The target is a core-binding (CB) domain-containing protein from Pseudomonadota.

Target sequence: MSFYRDLLTEQYGSEIGSIVGCGLDRLERKVSSIEIQEAVQFYEANKITINHEAINHRREAVANFVREQFY

Starting minibinder: SRHRRRIARLENAYHDLFFALFRLNRNGYAPKDRAEVRRLKAELERRYAEVPPSSPAAREAKRLAGRVLAMAEQMQ

A model of the two together, with the target as the first chain:
Amino acid sequence: MSFYRDLLTEQYGSEIGSIVGCGLDRLERKVSSIEIQEAVQFYEANKITINHEAINHRREAVANFVREQFY
Amino acid sequence: SRHRRRIARLENAYHDLFFALFRLNRNGYAPKDRAEVRRLKAELERRYAEVPPSSPAAREAKRLAGRVLAMAEQMQ
Repeated sequence: MSFYRDLLTEQYGSEIGSIVGCGLDRLERKVSSIEIQEAVQFYEANKITINHEAINHRREAVANFVREQFY
Repeated sequence: SRHRRRIARLENAYHDLFFALFRLNRNGYAPKDRAEVRRLKAELERRYAEVPPSSPAAREAKRLAGRVLAMAEQMQ
């Protein structure tokens, strides 16, 4: 079942479709156009804010992933 | 296959965390929402660790999971 995934992929691209759209499909309820827009805007605002921080957090997440390298 | 199932669990985990972050923000960082984010972040980290980056699907799922993890680190 991929209604919101397909909808948001067409409008915003595959990343938003995969993160936001598939997540909306999992709610198993009708989602208003306003809530859809809020979820997309939330993603975009936080994605932009953390581009460099996301790289740093991924490095930290990888470090936690291989914590035996905790020198 | 086990690999496909692990990818699916990883995908479910980052979907759940994303919407927990969305609710956290909407509810003004209420204690319940903070606790749920902590729980789902830990779950996502576990699922992330289970998936080797050995296929294009795995690499894409891990890339997107990384984005949601980074969001969670900023919003905690």

Every structure and binding change described here is a computer prediction, not an observation.

Our first design makes the change N12Y. Asn12, on the binder's first helix, hydrogen-bonds to the target's Arg26 and rests against it. The variant is predicted to enhance affinity, and it becomes the current lead. Tyr12 still lies against that arginine and now hydrogen-bonds to it through its own backbone, while binder Met71 loses touch with target Asn46. The larger side chain probably gives the arginine more surface to lean on.

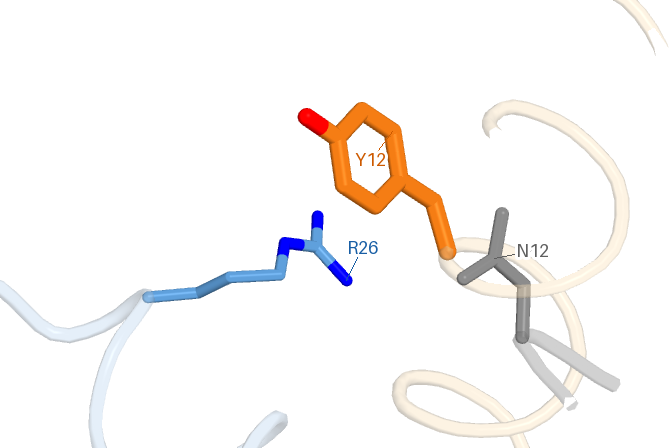
N12Y beside target Arg26, with the old side chain in gray, the new one in orange and the target in blue. These views use one predicted model apiece and draw its polar contacts as dashes; a bond that most other predictions lack is treated as absent in the text.

Two positions along, we have Y14H. The binder's Tyr14 sits against target Ile19. Here the predicted call is reduced binding, so we keep tyrosine. Histidine only grazes target Ser18 and Ile19, and the pose shifts. New contacts form elsewhere, but binder Phe19 comes away from target Val20. A smaller, more polar ring seems to cover the isoleucine less well.

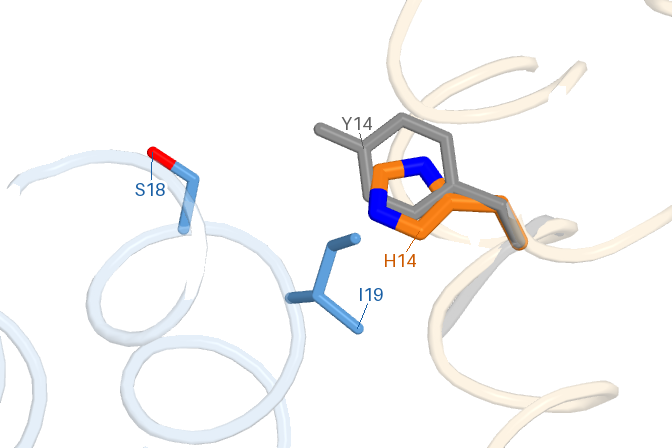
Y14H near target Ser18 and Ile19, with the old binder overlaid on the new pose.

L64K takes us to the binder's third helix, where Leu64 touches target Glu15 and Ile19. Set against the current lead, its predicted affinity comes out far behind, and the binder can no longer be placed reliably. You might expect lysine to pair with the glutamate, but putting a charge against the nonpolar isoleucine probably costs more than such a pairing could repay.

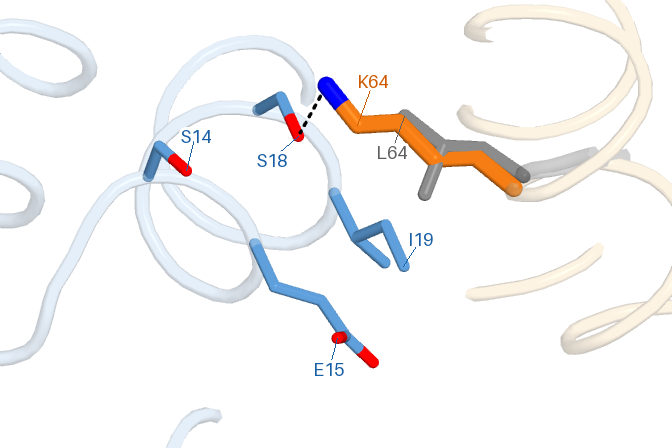
L64K with target Ser14, Glu15, Ser18 and Ile19.

Now take Y12D. Binder Tyr12 has its packing and its backbone hydrogen bond with target Arg26. The computed consequence for complex formation is a large loss, and no dependable arrangement of the two proteins emerges. Aspartate's charge complements arginine, but the side chain is short and costly to strip of water, which suggests that contact surface matters more here than charge.

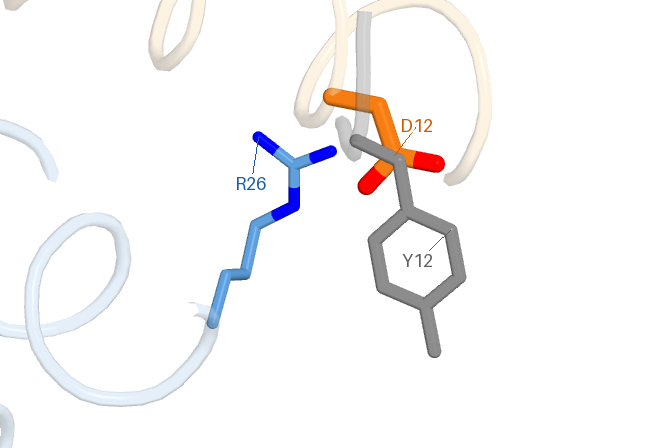
Y12D next to target Arg26.

With L21F, we change a first-helix leucine that leans on target Phe42. For the modelled complex, this is a strongly affinity-reducing change. There is no trustworthy pose to inspect. Two aromatic rings can stack well, but they need room and the proper angle, and a rigid phenylalanine may find neither here.

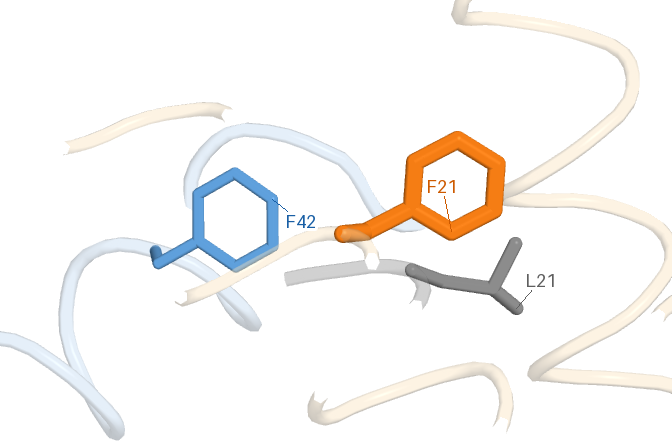
L21F alongside target Phe42.

Next door, F22Y adds a hydroxyl to a binder ring that nestles against target Glu38, Ala39 and Phe42. The calculation suggests poorer binding, so phenylalanine stays. Tyrosine keeps all three contacts and even adds a hydrogen bond to the glutamate, so the contacts alone don't explain the loss. Perhaps partly burying the hydroxyl costs more than the bond returns.

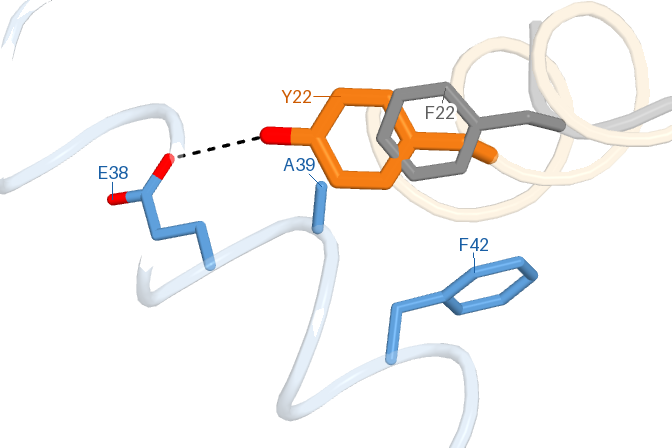
F22Y among target Glu38, Ala39 and Phe42.

L21I returns to binder Leu21 and its contact with target Phe42. This variant is predicted to preserve affinity, and the current lead stands. Isoleucine touches the same ring, and binder Met71 regains target Asn46. Taken with the phenylalanine result, this suggests that the site accepts different branching as long as the side chain stays about the size of leucine.

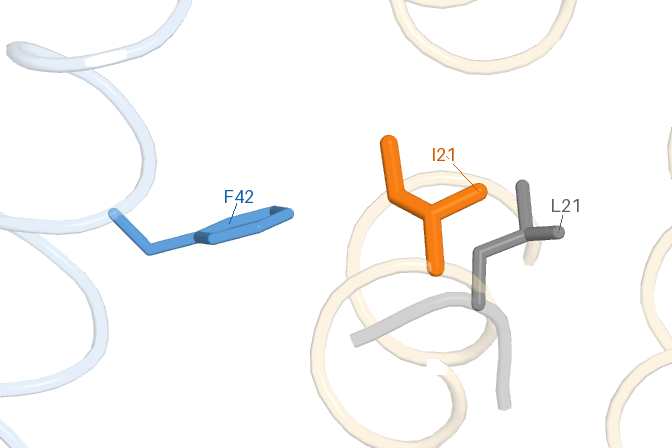
L21I alongside target Phe42.

Let's look at L69W, on the third helix, where the binder's leucine touches target Phe65. The predicted call is no real effect on binding, and we keep leucine. Tryptophan finds no lasting partner on the target. The pose shifts, however, bringing binder Ala70 against target Ile48 and binder Met71 against target Asn46, so gains and losses may cancel.

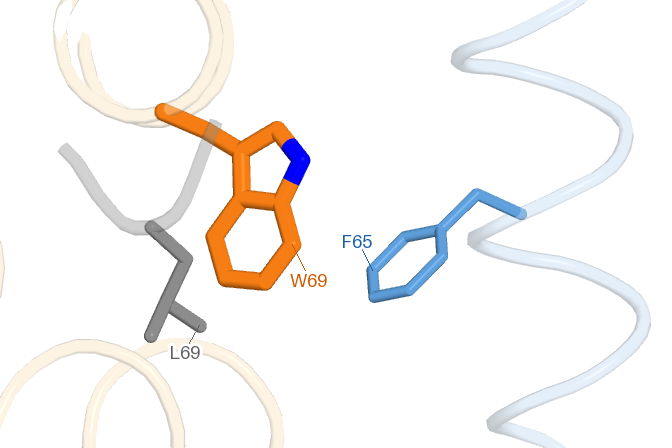
L69W with target Phe65.

The next design carries H15S. On the first helix, binder His15 hydrogen-bonds to the backbone of target Ser18 and lies over target Cys22 and Gly23. The variant's computed affinity comes out ahead, making it the current lead. Serine hydrogen-bonds to the target backbone at Ile19 and Gly23 and still touches the cysteine. Its neighbors gain too: binder Glu11 forms a salt bridge with target Arg5, and binder Tyr14 both touches and hydrogen-bonds to target Ser18. Glycine leaves the target's backbone exposed, and a small polar residue opposite it probably lets the helices settle closer.

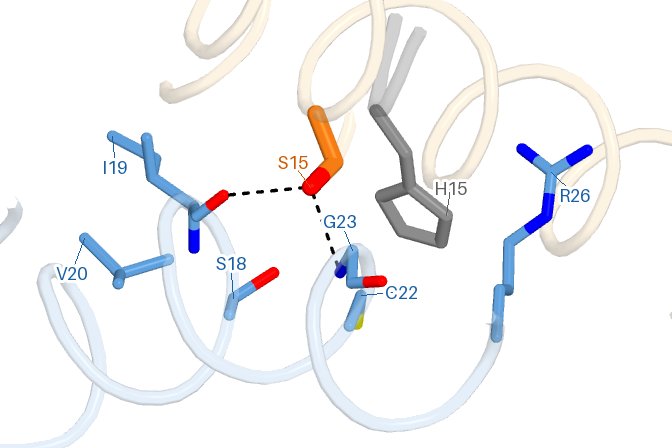
H15S facing target Ser18, Ile19, Val20, Cys22, Gly23 and Arg26.

On that background comes Y12M, replacing the binder tyrosine that rests on target Arg26. The predicted consequence for the complex is essentially no difference, so tyrosine remains. Methionine lies against the same arginine. Apparently a ring is optional, and what tyrosine and methionine share, unlike asparagine and aspartate, is reach and nonpolar surface.

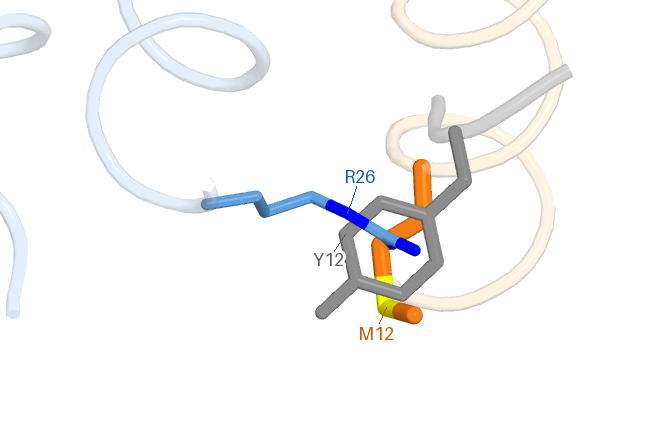
Y12M next to target Arg26.

Farther along the first helix we have N25T, where the binder's asparagine touches target Phe42. In the modelled complex this is an affinity-neutral change, and it isn't carried forward. Threonine meets the same ring, so either of these modest polar side chains seems able to supply the contact.

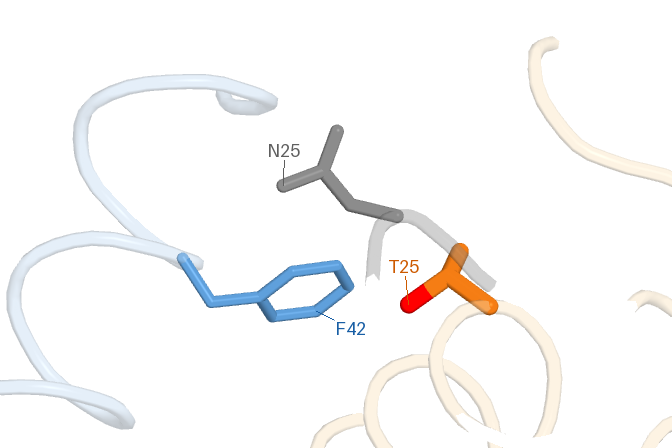
N25T beside target Phe42.

Now consider S15K. Binder Ser15 hydrogen-bonds to the target backbone at Ile19 and Gly23 and touches target Cys22. The calculation points to much poorer binding, and it yields no convincing pose. Lysine is long and charged, and it probably cannot fit where the helices approach so closely. That reading also agrees with serine doing better than histidine.

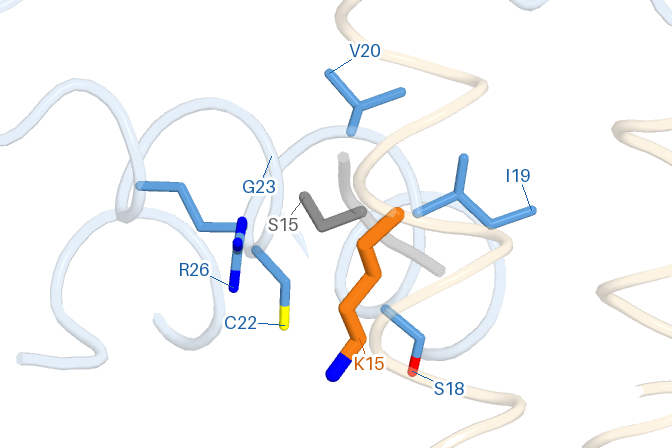
S15K facing target Ser18, Ile19, Val20, Cys22, Gly23 and Arg26.

Q74R sits near the end of the binder's third helix, where Gln74 only brushes target Ile50. The variant is predicted to enhance affinity, and it takes over as the current lead. Arg74 hydrogen-bonds to the backbone of target Asn46. It also lies against target Arg58 and hydrogen-bonds to it through its own backbone. A marginal position seems to have become an anchor, probably through reach and hydrogen bonding, since no salt bridge is involved.

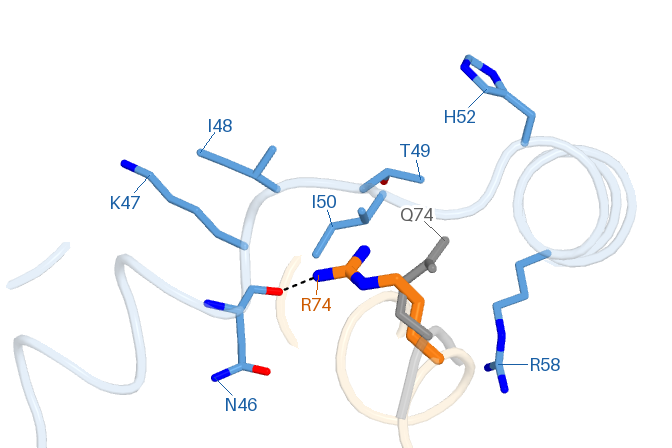
Q74R with the target's Asn46 to Ile50 stretch, His52 and Arg58.

Let's turn to R67L, on the same helix. Binder Arg67 lies against target Glu15 and Tyr43, making a salt bridge with the first and a hydrogen bond with the second, but it also sits near the positive charge of target Lys47. The predicted call is about the same binding, so arginine stays. Leucine touches target Tyr43 and Ile50, and binder Arg74 picks up target Thr49. Nonpolar contact and relief from repulsion may offset the lost polar bonds.

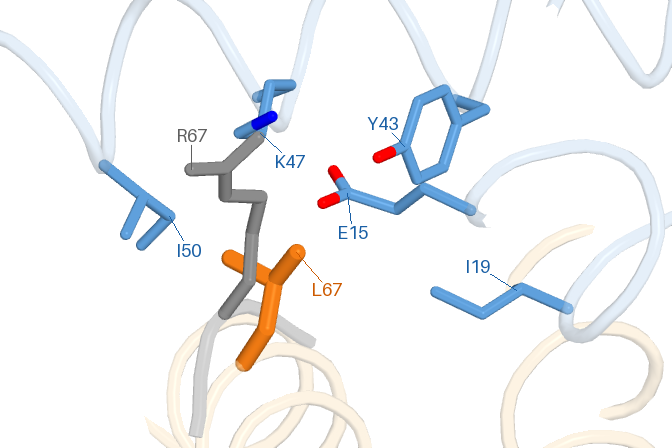
R67L among target Glu15, Ile19, Tyr43, Lys47 and Ile50.

R59Y changes a third-helix arginine of the binder that has no persistent contact with the target. Against the current lead, its expected affinity comes out behind. Tyrosine finds no partner either. Elsewhere, binder Tyr14 loses its hydrogen bond to target Ser18, although binder Tyr12 gains a backbone hydrogen bond to target Arg26 and binder Arg67 is no longer close to target Lys47. These mixed, indirect effects don't clearly explain the loss.

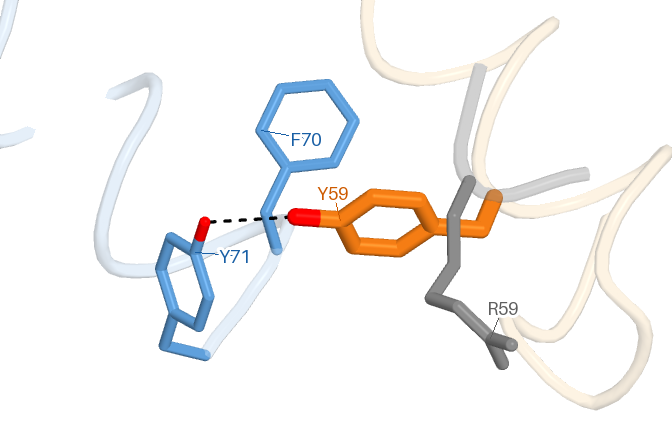
R59Y with target Phe70 and Tyr71.

With R67K, we revisit the binder arginine that bonds to target Glu15 and Tyr43, near target Lys47. The computed consequence for complex formation is no appreciable difference, and the current lead holds. Lysine keeps the packing and salt bridge with the glutamate but gives up the tyrosine, while binder Arg74 gains target Ile48. This position appears able to trade one set of contacts for another.

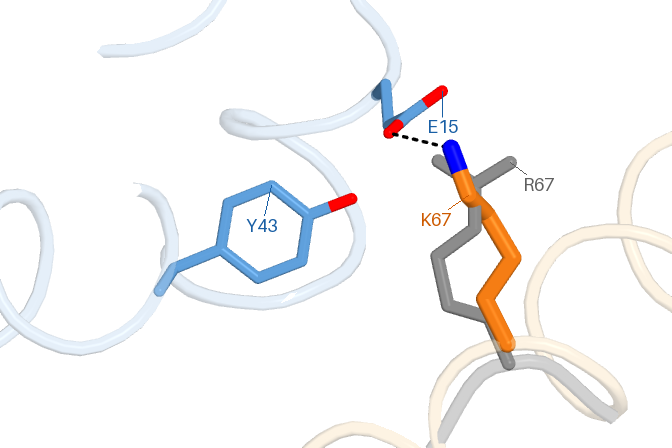
R67K near target Glu15 and Tyr43.

Back on the first helix, E11Y replaces the binder glutamate that forms a salt bridge with target Arg5. For the modelled complex, this change reduces affinity sharply. Tyrosine makes no lasting contact, and the pose shifts. Binder Tyr12 leaves target Cys22, and binder Tyr14 loses both its packing and its hydrogen bond with target Ser18. The salt bridge probably helps hold this stretch of helix in register.

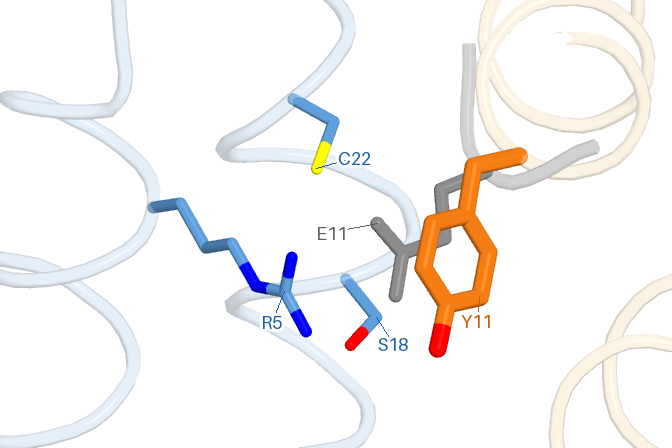
E11Y with target Arg5, Ser18 and Cys22.

Then there is L69M. In the current lead, Leu69 on the binder's third helix has no stable contact with the target. The calculation suggests unchanged binding, and leucine is kept. Methionine doesn't engage the target either, which, together with the tryptophan result, implies that this position contributes little.

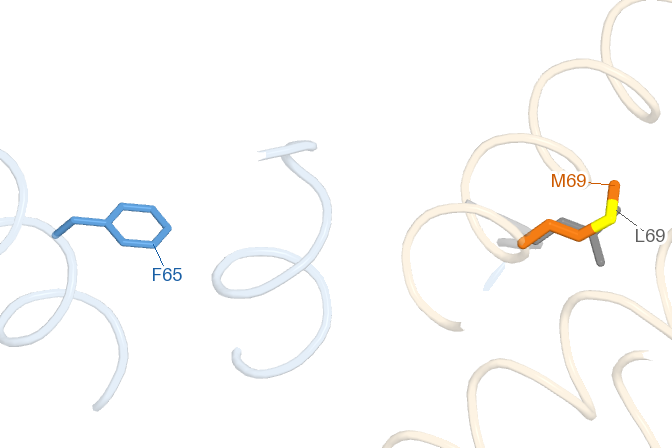
L69M with target Phe65.

P53M changes a proline in a binder loop, with no regular partner on the target. The variant is predicted to preserve affinity, and it is not adopted. Methionine likewise makes no sustained contact, presumably because this position lies outside the binding surface.

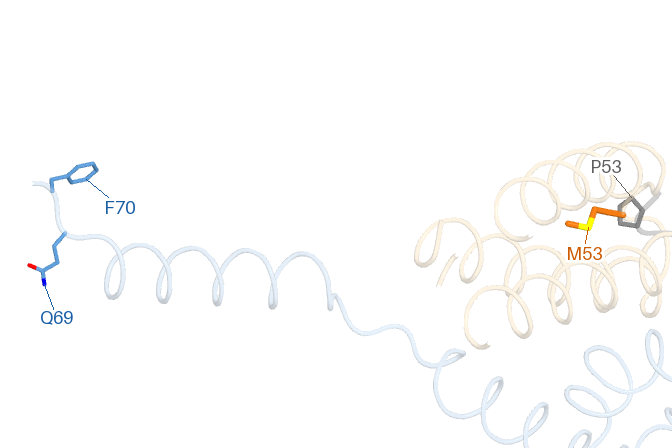
P53M with target Gln69 and Phe70.

The best design overall therefore carries N12Y, H15S and Q74R. It is predicted to bind far better than the starting design, and its interface is modelled with confidence.

Final sequence: SRHRRRIARLEYAYSDLFFALFRLNRNGYAPKDRAEVRRLKAELERRYAEVPPSSPAAREAKRLAGRVLAMAERMQ

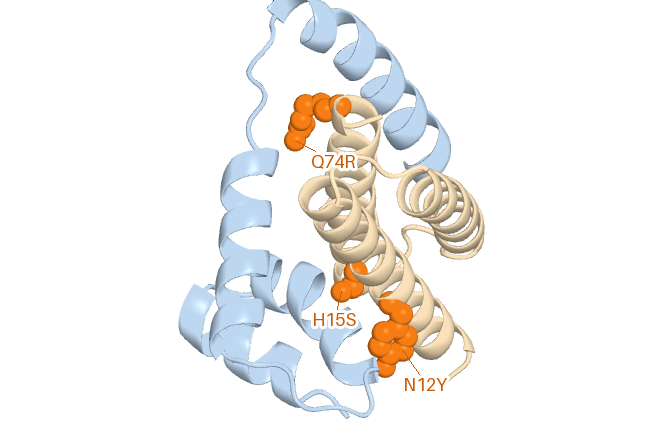
The whole final complex, with the target in pale blue, the binder in pale orange and the side chains changed by N12Y, H15S and Q74R as orange spheres.

So what does this target want from a binder? The predictions favor a nonpolar center. The binder's Phe18, Phe19 and Phe22 cover a target surface that includes Ile19, Val20, Leu24, Ala39, Phe42 and Tyr43, although only the last of those three rings was varied. Around them, binder Tyr14, Leu64 and Val68 meet target Ile19, while a leucine or isoleucine at binder position 21 meets target Phe42.

Beside that center, the predictions favor a small hydrogen-bonding residue, serine, at binder position 15, and a side chain with ample nonpolar surface, tyrosine or methionine, at position 12. They favor binder Glu11 opposite target Arg5, and binder Arg74 reaching the backbone of target Asn46. Salt bridges from binder Asp16 to target Arg26 and from binder Arg63 to target Glu15 are present but untested. Binder positions 25, 53, 67 and 69 tolerate the changes tried.

What the predictions most strongly disfavor in the binder is lysine at 15 or 64, aspartate at 12, phenylalanine at 21 and tyrosine in place of Glu11. Histidine at 14 and tyrosine at 22 or 59 also fare worse. An extra hydrogen bond or a complementary charge seems to help only when the side chain carrying it also fits.